# Nanobody mutations against a HigA family antidote protein

The target is a HigA family addiction module antidote protein from a Chloroflexota bacterium.

Target sequence: MPTKTPPHPGRSLQRDCIEEFDLTIARTAEHLQVDEQVLTDVCHCRASITADLAVRIDMAFGGGADTWLAMQTAHDLAQARKSACEIKRIERAA

Starting nanobody, numbered sequentially along the chain: DVQLQASGGGSVQAGGSLRLSCVASQNITDDDELGWYRQVPGSQRERVALIFDDYAFYAGSVEGRFTISRDNAKNSIYLQMNNLKPEDSAVYYCRAYIGGKYWGQGTQVTVSS

A model of the two together, with the target as the first chain:
């Protein structure tokens, strides 16, 4: 069972895509045709990769749109589990 | 600087298995982002598998057939490749993010039908 929060995929976007190609966030946002602040928030791990953004990232850099979303989902679930309140399992009546 | 040494490539018939190994010259930890990439001539290098802690992520084309793993005590990263197909033929590279981005030298995998 995983014991640590998986990294927000914005780290990989910044490191493996933007920096790998010697781009800035501003130039990348222009290329992806997305708002620069939206991309900045994703790269700084303050906002989630949406399905729309995942498709755009995949077109430009590869990596698979579903893989980008899976990484985001894993991060978000780990965060949600840390803050979750206790909820009892619904049981079947015998 | 981190050195990565990949090995385990070779030739195999379709349906066969190979295990790739990559040894880092520096300690690896659960916080390091580690992966395997592959490249066929004339194409961009593509991500095959990624591991962080116990989370593993795979390209759709290899999911269910490939397993990435790590052994921190041996500073090693592995890729178990089962049910290999001719389209898996490529040069495979290990990659690590350990305070910086590092690539291993490639190891050739050739799958014949």
């Amino acid at each position: 069972m995983p014991t640590k929060t998986p990294p927000h995929p914005g780290r990989s976007l910044q490191r493996d895509c933007i920096e790998e190609f010697d781009l800035t966030i501003a130039r990348t946002a222009e290329h992806l045709q997305v708002d620069e602040q939206v991309l900045t928030d994703v790269c700084h791990c303050r906002a989630s990769i949406t399905a729309d953004l995942a498709v755009r990232i995949d077109m430009a850099f590869g990596g698979g749109a579903d893989t980008w979303l899976a990484m985001q989902t894993a991060h978000d679930l780990a965060q949600a589990r840390k803050s979750a309140c206790e909820i009892k399992r619904i049981e079947r009546a015998a | 600087d981190v050195q990565l040494q990949a090995s385990g490539g070779g030739s195999v018939q379709a349906g066969g298995s190979l295990r790739l190994s990559c040894v880092a010259s520096q300690n690896i930890t659960d916080d390091d982002e580690l992966g395997w990439y592959r490249q066929v001539p004339g194409s961009q290098r593509e991500r095959v598998a990624l591991i962080f802690d116990d989370y593993a992520f795979y390209a759709g084309s290899v999911e269910g057939r490939f397993t990435i793993s790590r052994d921190n005590a041996k500073n090693s990263i592995y890729l178990q490749m089962n049910n290999l197909k001719p389209e898996d033929s490529a040069v495979y590279y290990c990659r690590a993010y350990i305070g910086g981005k590092y690539w291993g030298q490639g190891t050739q995998v050739t799958v014949s039908s």

All structures and effects described here are computed predictions for the interface, not measurements.

## 1. Positions 53, 58 and 97

The nanobody receives threonine in place of Asp53 and phenylalanine in place of both Tyr58 and Tyr97. Predicted affinity falls. The original residues touch the target's Lys4, Thr67 and Arg15, respectively, but the variant has no reliable pose to show which change matters. The starting sequence remains the working design.

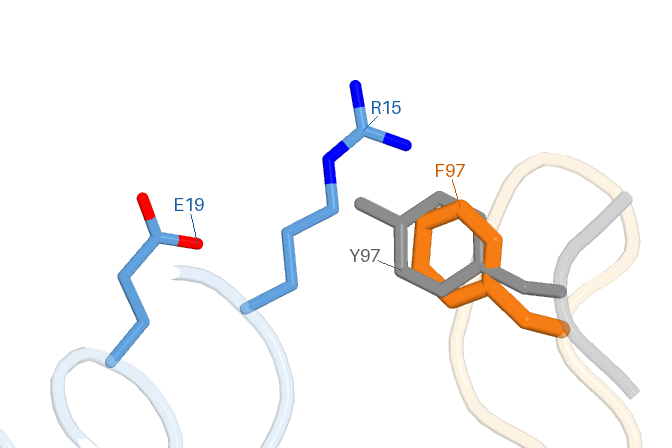
Phenylalanine in place of Tyr97 near target Arg15 and Glu19, with the old side chain gray, the new one orange and target residues blue. Throughout, dashed lines are the polar contacts of just the one model drawn; only those that persist from model to model count as bonds in the text.

## 2. Positions 31, 58 and 95

With serine in place of Asp31, alanine in place of Tyr58 and tryptophan in place of Arg95, the variant is expected to be a weaker binder. Its placement is uncertain. Asp31 and Arg95 form salt bridges with the target's Lys4 and Asp16, which neutral replacements cannot reproduce.

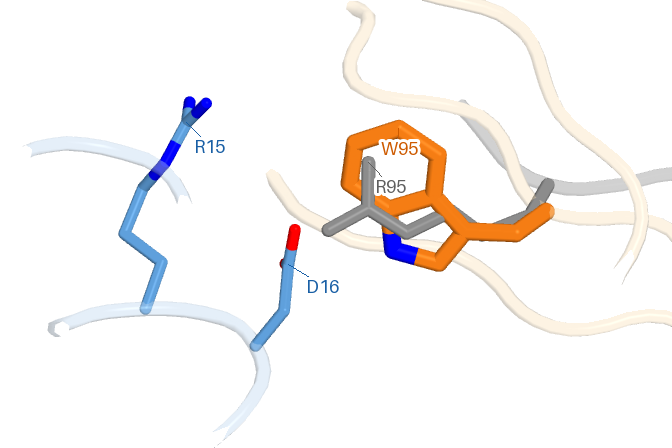
Tryptophan in place of Arg95, near target Arg15 and Asp16.

## 3. Positions 30, 57 and 97

Tryptophan in place of Asp30, proline in place of Phe57 and glutamine in place of Tyr97 are together disfavored by the calculation. No dependable complex emerges. Phe57 in CDR2 lies against the target's helical Ala70, Met71 and Ala74, so losing its ring may contribute.

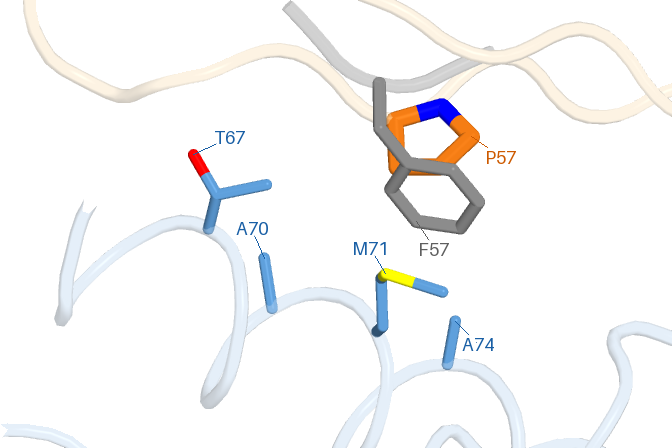
Proline in place of Phe57, near target Ala70, Met71 and Ala74.

## 4. Positions 58, 97 and 101

This variant has threonine in place of both Tyr58 and Lys101, and methionine in place of Tyr97. The modelled interaction gets weaker, and the pose is unresolved. Lys101 in CDR3 hydrogen-bonds to the backbone of target Arg15 and pairs with Glu20, a salt bridge that threonine cannot make.

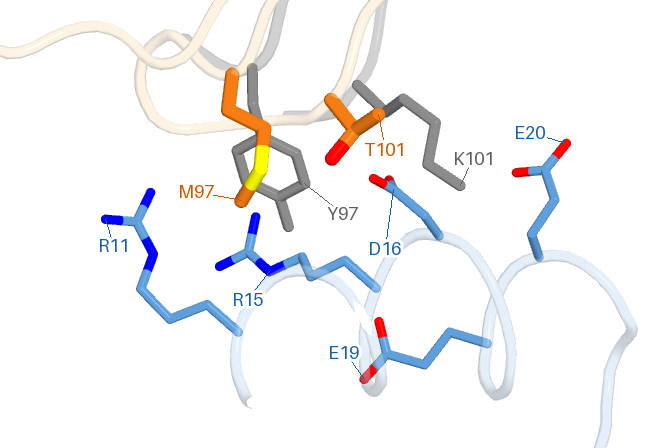
Methionine in place of Tyr97 and threonine in place of Lys101, near target Arg15, Asp16 and Glu20.

## 5. Positions 53, 54 and 57

CDR2 takes glutamate in place of Asp53 and valine in place of both Asp54 and Phe57. Predicted affinity falls, without a trustworthy pose. Asp53 rests against target Lys4, while Asp54 only grazes the target's N-terminus. Valine may cover less of the target helix than Phe57 does, though its effect is not isolated.

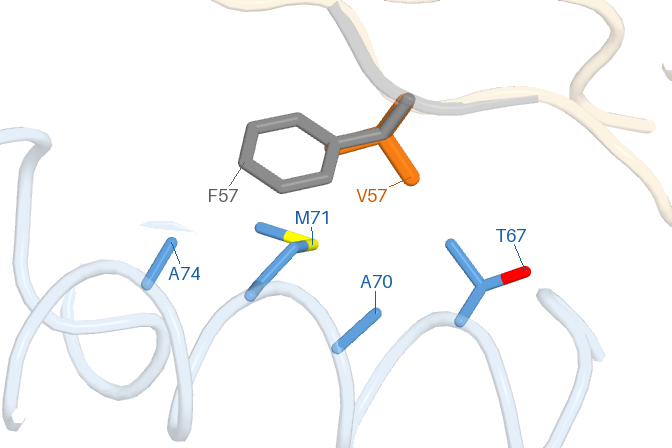
Valine in place of Phe57, superimposed near target Ala70, Met71 and Ala74.

## 6. Positions 30, 53 and 95

Asparagine in place of Asp30, methionine in place of Asp53 and lysine in place of Arg95 give a variant that is expected to be a weaker binder. Both aspartates lie near target Lys4, so neutralizing them could reduce attraction, while lysine retains the charge that pairs with target Asp16. With no credible pose, the cause stays open.

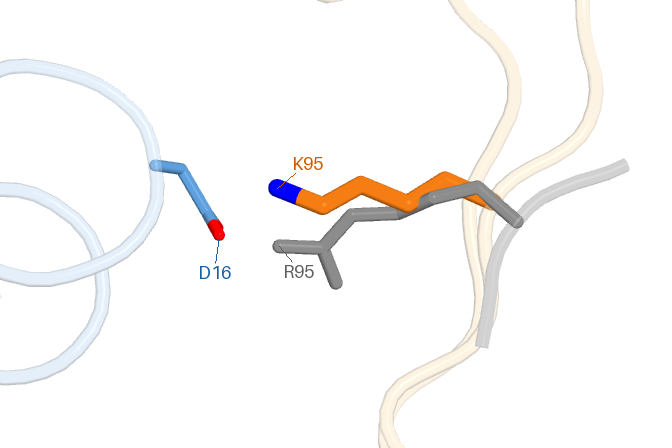
Lysine in place of Arg95, near target Asp16.

## 7. Positions 33, 58 and 97

The mutations are tryptophan in place of Glu33, phenylalanine in place of Tyr58 and arginine in place of Tyr97. Predicted affinity rises, and this variant becomes the working design.

Glu33 in CDR1 pairs with target Arg11 but also lies near the like-charged Asp16. Trp33 instead settles against target Pro7 and Met71, nonpolar partners suited to its broad ring. Arg97 lies along target Arg15 and Asp16, despite sharing the former's charge, and position 58 loses its backbone hydrogen bond to target Thr67.

The pose shifts: binder Asp30 and Asp32 gain salt bridges with target Lys4 and Arg15, while binder Arg47 loses its hydrogen bond to target Ser12. This variant alone cannot assign the gain to one mutation.

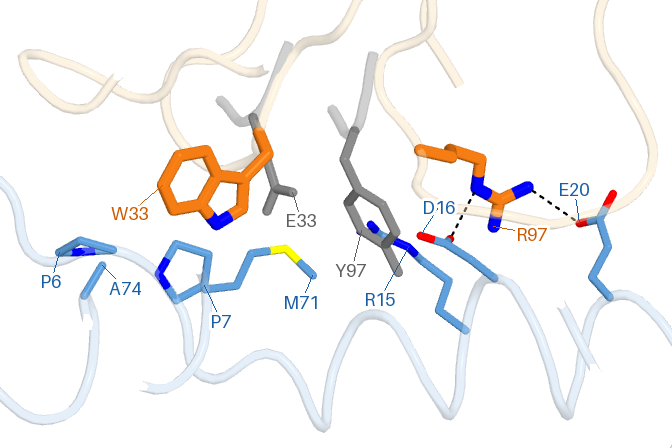
Tryptophan in place of Glu33 and arginine in place of Tyr97, superimposed near target Pro7, Arg15, Asp16 and Met71.

## 8. Positions 32, 52 and 97

With glutamate in place of Asp32, valine in place of Phe52 and tyrosine in place of Arg97, the modelled interaction gets weaker. No pose is well supported. Asp32 pairs with target Arg11 and Arg15, and Phe52 covers the target loop from Lys4 to Pro7. Valine may be too small for that surface, but the other mutations could also contribute.

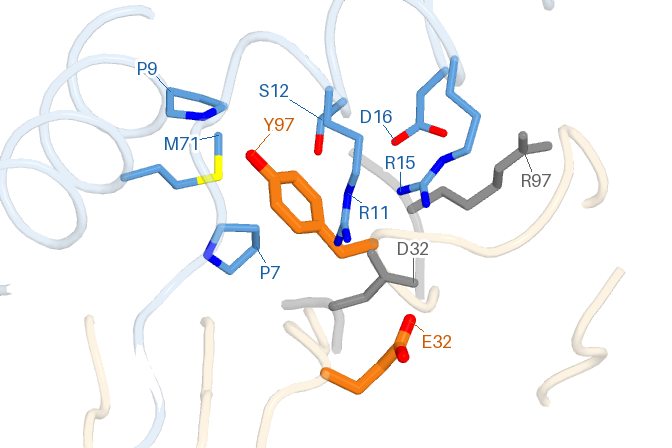
Tyrosine in place of Arg97 and glutamate in place of Asp32, superimposed near target Arg11, Arg15 and Asp16.

## 9. Positions 29, 33 and 97

This variant carries tyrosine in place of both Thr29 and Arg97, and glutamate in place of Trp33. Predicted affinity falls sharply, and the nanobody cannot be placed reliably. Thr29 has no stable target contact to lose, which points toward the two reversions to starting residues.

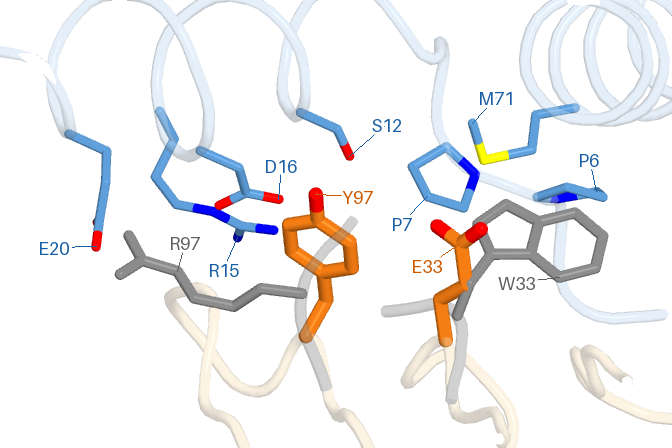
Glutamate in place of Trp33 and tyrosine in place of Arg97, superimposed near target Pro7, Arg15 and Met71.

## 10. Position 33

Glutamate in place of Trp33, on its own, is strongly disfavored by the calculation. The pose again becomes uncertain. This isolates Trp33 as a major support of the working design, probably because a charged carboxylate is a poor substitute for an aromatic ring against target Pro7 and Met71.

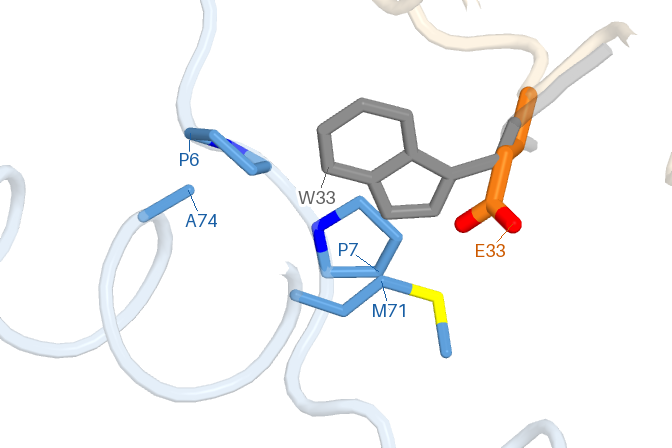
Glutamate in place of Trp33, superimposed near target Pro6, Pro7, Met71 and Ala74.

## 11. Positions 32, 55 and 98

With tyrosine in place of both Asp32 and Ile98, and glutamine in place of Tyr55, predicted affinity is essentially unchanged. Position 32 gives up its salt bridges, position 55 its packing against target Pro6 and Ala74, and position 98 its packing against target Trp68 and Met71 and its backbone hydrogen bond to Asp16. Only glancing contacts replace them, so the contacts do not explain the tolerance. The working design is retained.

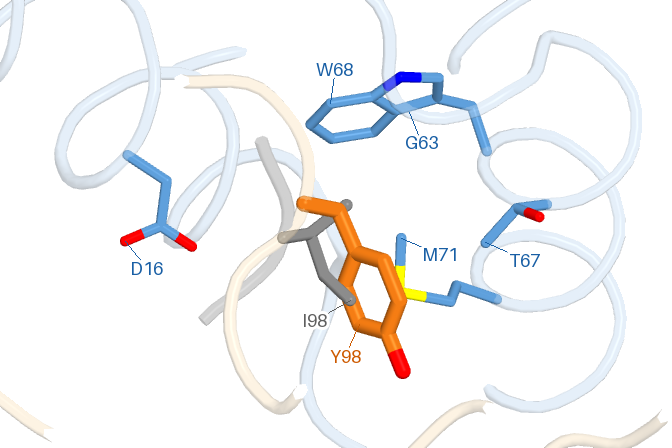
Tyrosine in place of Ile98, near target Asp16, Trp68 and Met71.

## 12. Position 31

Threonine in place of Asp31 leaves the modelled interaction about the same and is not carried forward. The salt bridge with target Lys4 disappears, while the backbone hydrogen bond to target Arg11 persists. The charge seems dispensable here, perhaps because binder Asp30 also pairs with Lys4.

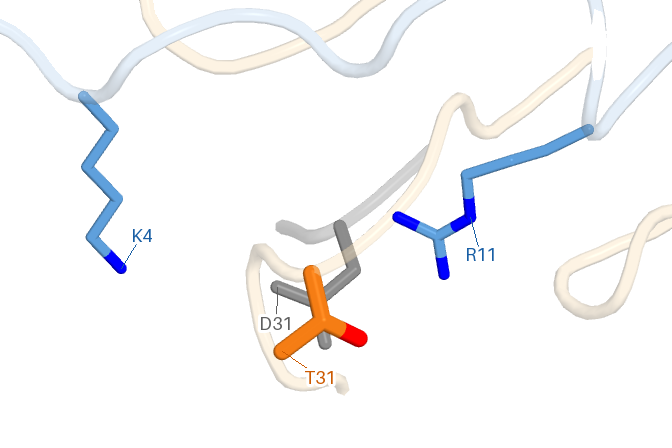
Threonine in place of Asp31, near target Lys4 and Arg11.

## 13. Positions 55, 97 and 102

The variant has arginine in place of Tyr55, aspartate in place of Arg97 and glutamate in place of Tyr102. It is expected to be a stronger binder and becomes the working design.

Asp97 turns a like-charge encounter with target Arg15 into a salt bridge and adds backbone hydrogen bonds to Arg11 and Arg15, although it sits near the target's Asp16. Arg55 trades packing for a position near the like-charged target Arg81, and Glu102 has no lasting contact. Position 97 is thus the likeliest contributor, though it is not isolated.

The pose also moves: framework Gln44 reaches target Phe21 and Phe61, Trp33 hydrogen-bonds to the backbone of target Pro7, and Asp32 releases target Arg15.

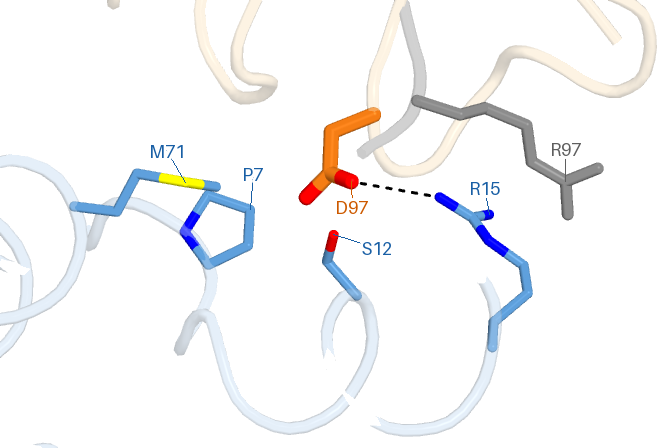
Aspartate in place of Arg97, superimposed near target Ser12, Arg15 and Met71.

## 14. Positions 59, 95 and 100

Valine in place of Ala59, lysine in place of Arg95 and aspartate in place of Gly100 leave predicted affinity roughly level, and none is kept. Positions 59 and 100 touch the target marginally at most, before and after. Lys95 loses the salt bridge with target Asp16, suggesting that this pairing is not essential in the current pose.

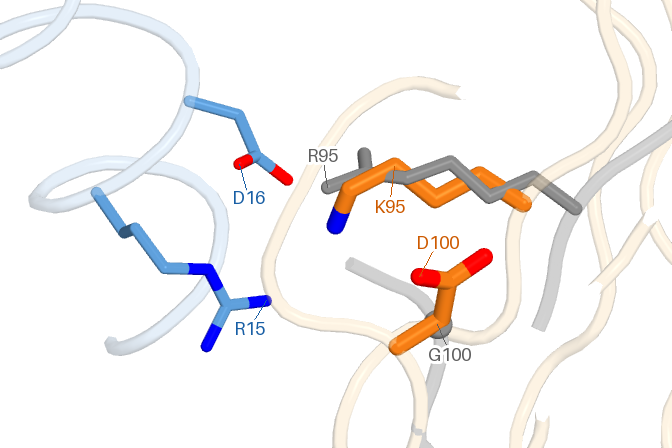
Lysine in place of Arg95 and aspartate in place of Gly100, near target Arg15 and Asp16.

## 15. Position 52

With tryptophan in place of Phe52, the modelled interaction gets weaker. The larger ring still meets target Lys4, Thr5 and Pro6 but no longer Pro7. Elsewhere, binder Arg47, Gly60 and Asp97 lose interactions with target Thr67, Asp66 and Arg15, respectively. The extra bulk probably disturbs how the nanobody sits, and Phe52 stays.

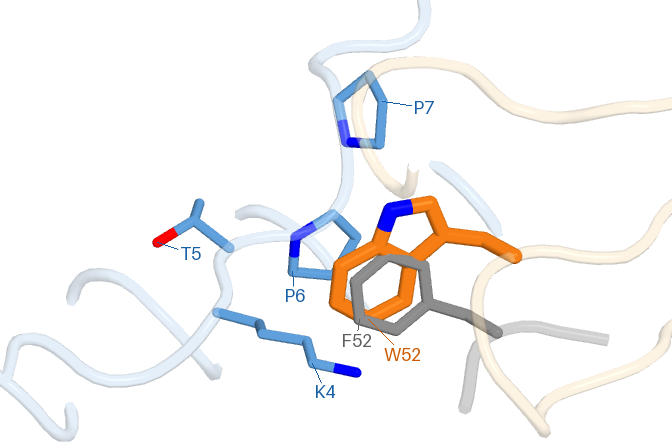
Tryptophan in place of Phe52, near target Lys4, Thr5, Pro6 and Pro7.

## 16. Position 97

Glutamate in place of Asp97 is favored by the calculation and is carried forward. The longer side chain hydrogen-bonds to target Ser12 and rests against Ser12 and Met71. The backbone hydrogen bond to target Arg15 remains, but the salt bridge is gone, so reach and fit appear to matter more than that charge pair.

Framework Gln44 and Arg47 also gain hydrogen bonds to the backbone of target Ala60 and Gly63, while Trp33 loses its hydrogen bond to target Pro7.

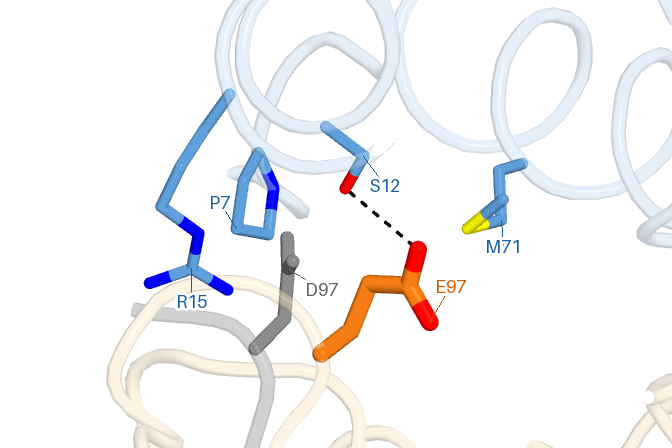
Glutamate in place of Asp97, near target Ser12, Arg15 and Met71.

## What the predictions favor

Variant 16 is the best design, carrying Trp33, Arg55, Phe58, Glu97 and Glu102. It is expected to be a much stronger binder than the starting nanobody, although its interface is modelled with only moderate confidence.

Final sequence: DVQLQASGGGSVQAGGSLRLSCVASQNITDDDWLGWYRQVPGSQRERVALIFDDRAFFAGSVEGRFTISRDNAKNSIYLQMNNLKPEDSAVYYCRAEIGGKEWGQGTQVTVSS

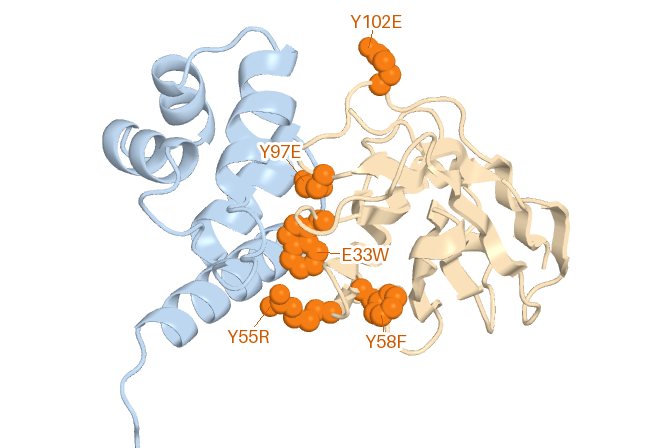
The final complex, with the target pale blue, the nanobody pale orange and side chains that differ from the start as orange spheres.

The predictions favor aromatic cover for the target's proline-containing loop and the nearby helix: tryptophan at binder position 33 against target Pro6, Pro7, Met71 and Ala74, and phenylalanine at 52 along target Lys4 to Pro7. At position 97, they favor glutamate, which reaches target Ser12 and Met71, over the shorter aspartate.

Around this core, the CDR3 backbone hydrogen-bonds to target Arg15, and binder Asp30 pairs with target Lys4. Framework Gln44, Arg45 and Arg47 hydrogen-bond to the target backbone at Ala60 and Gly63, although these framework positions are untested. Arg55, Phe58 and Glu102 have no demonstrated benefit of their own.

The changes to avoid are glutamate at 33 and the bulkier tryptophan at 52. Individual salt bridges appear less important than close fit, since several are lost with no fall in predicted affinity.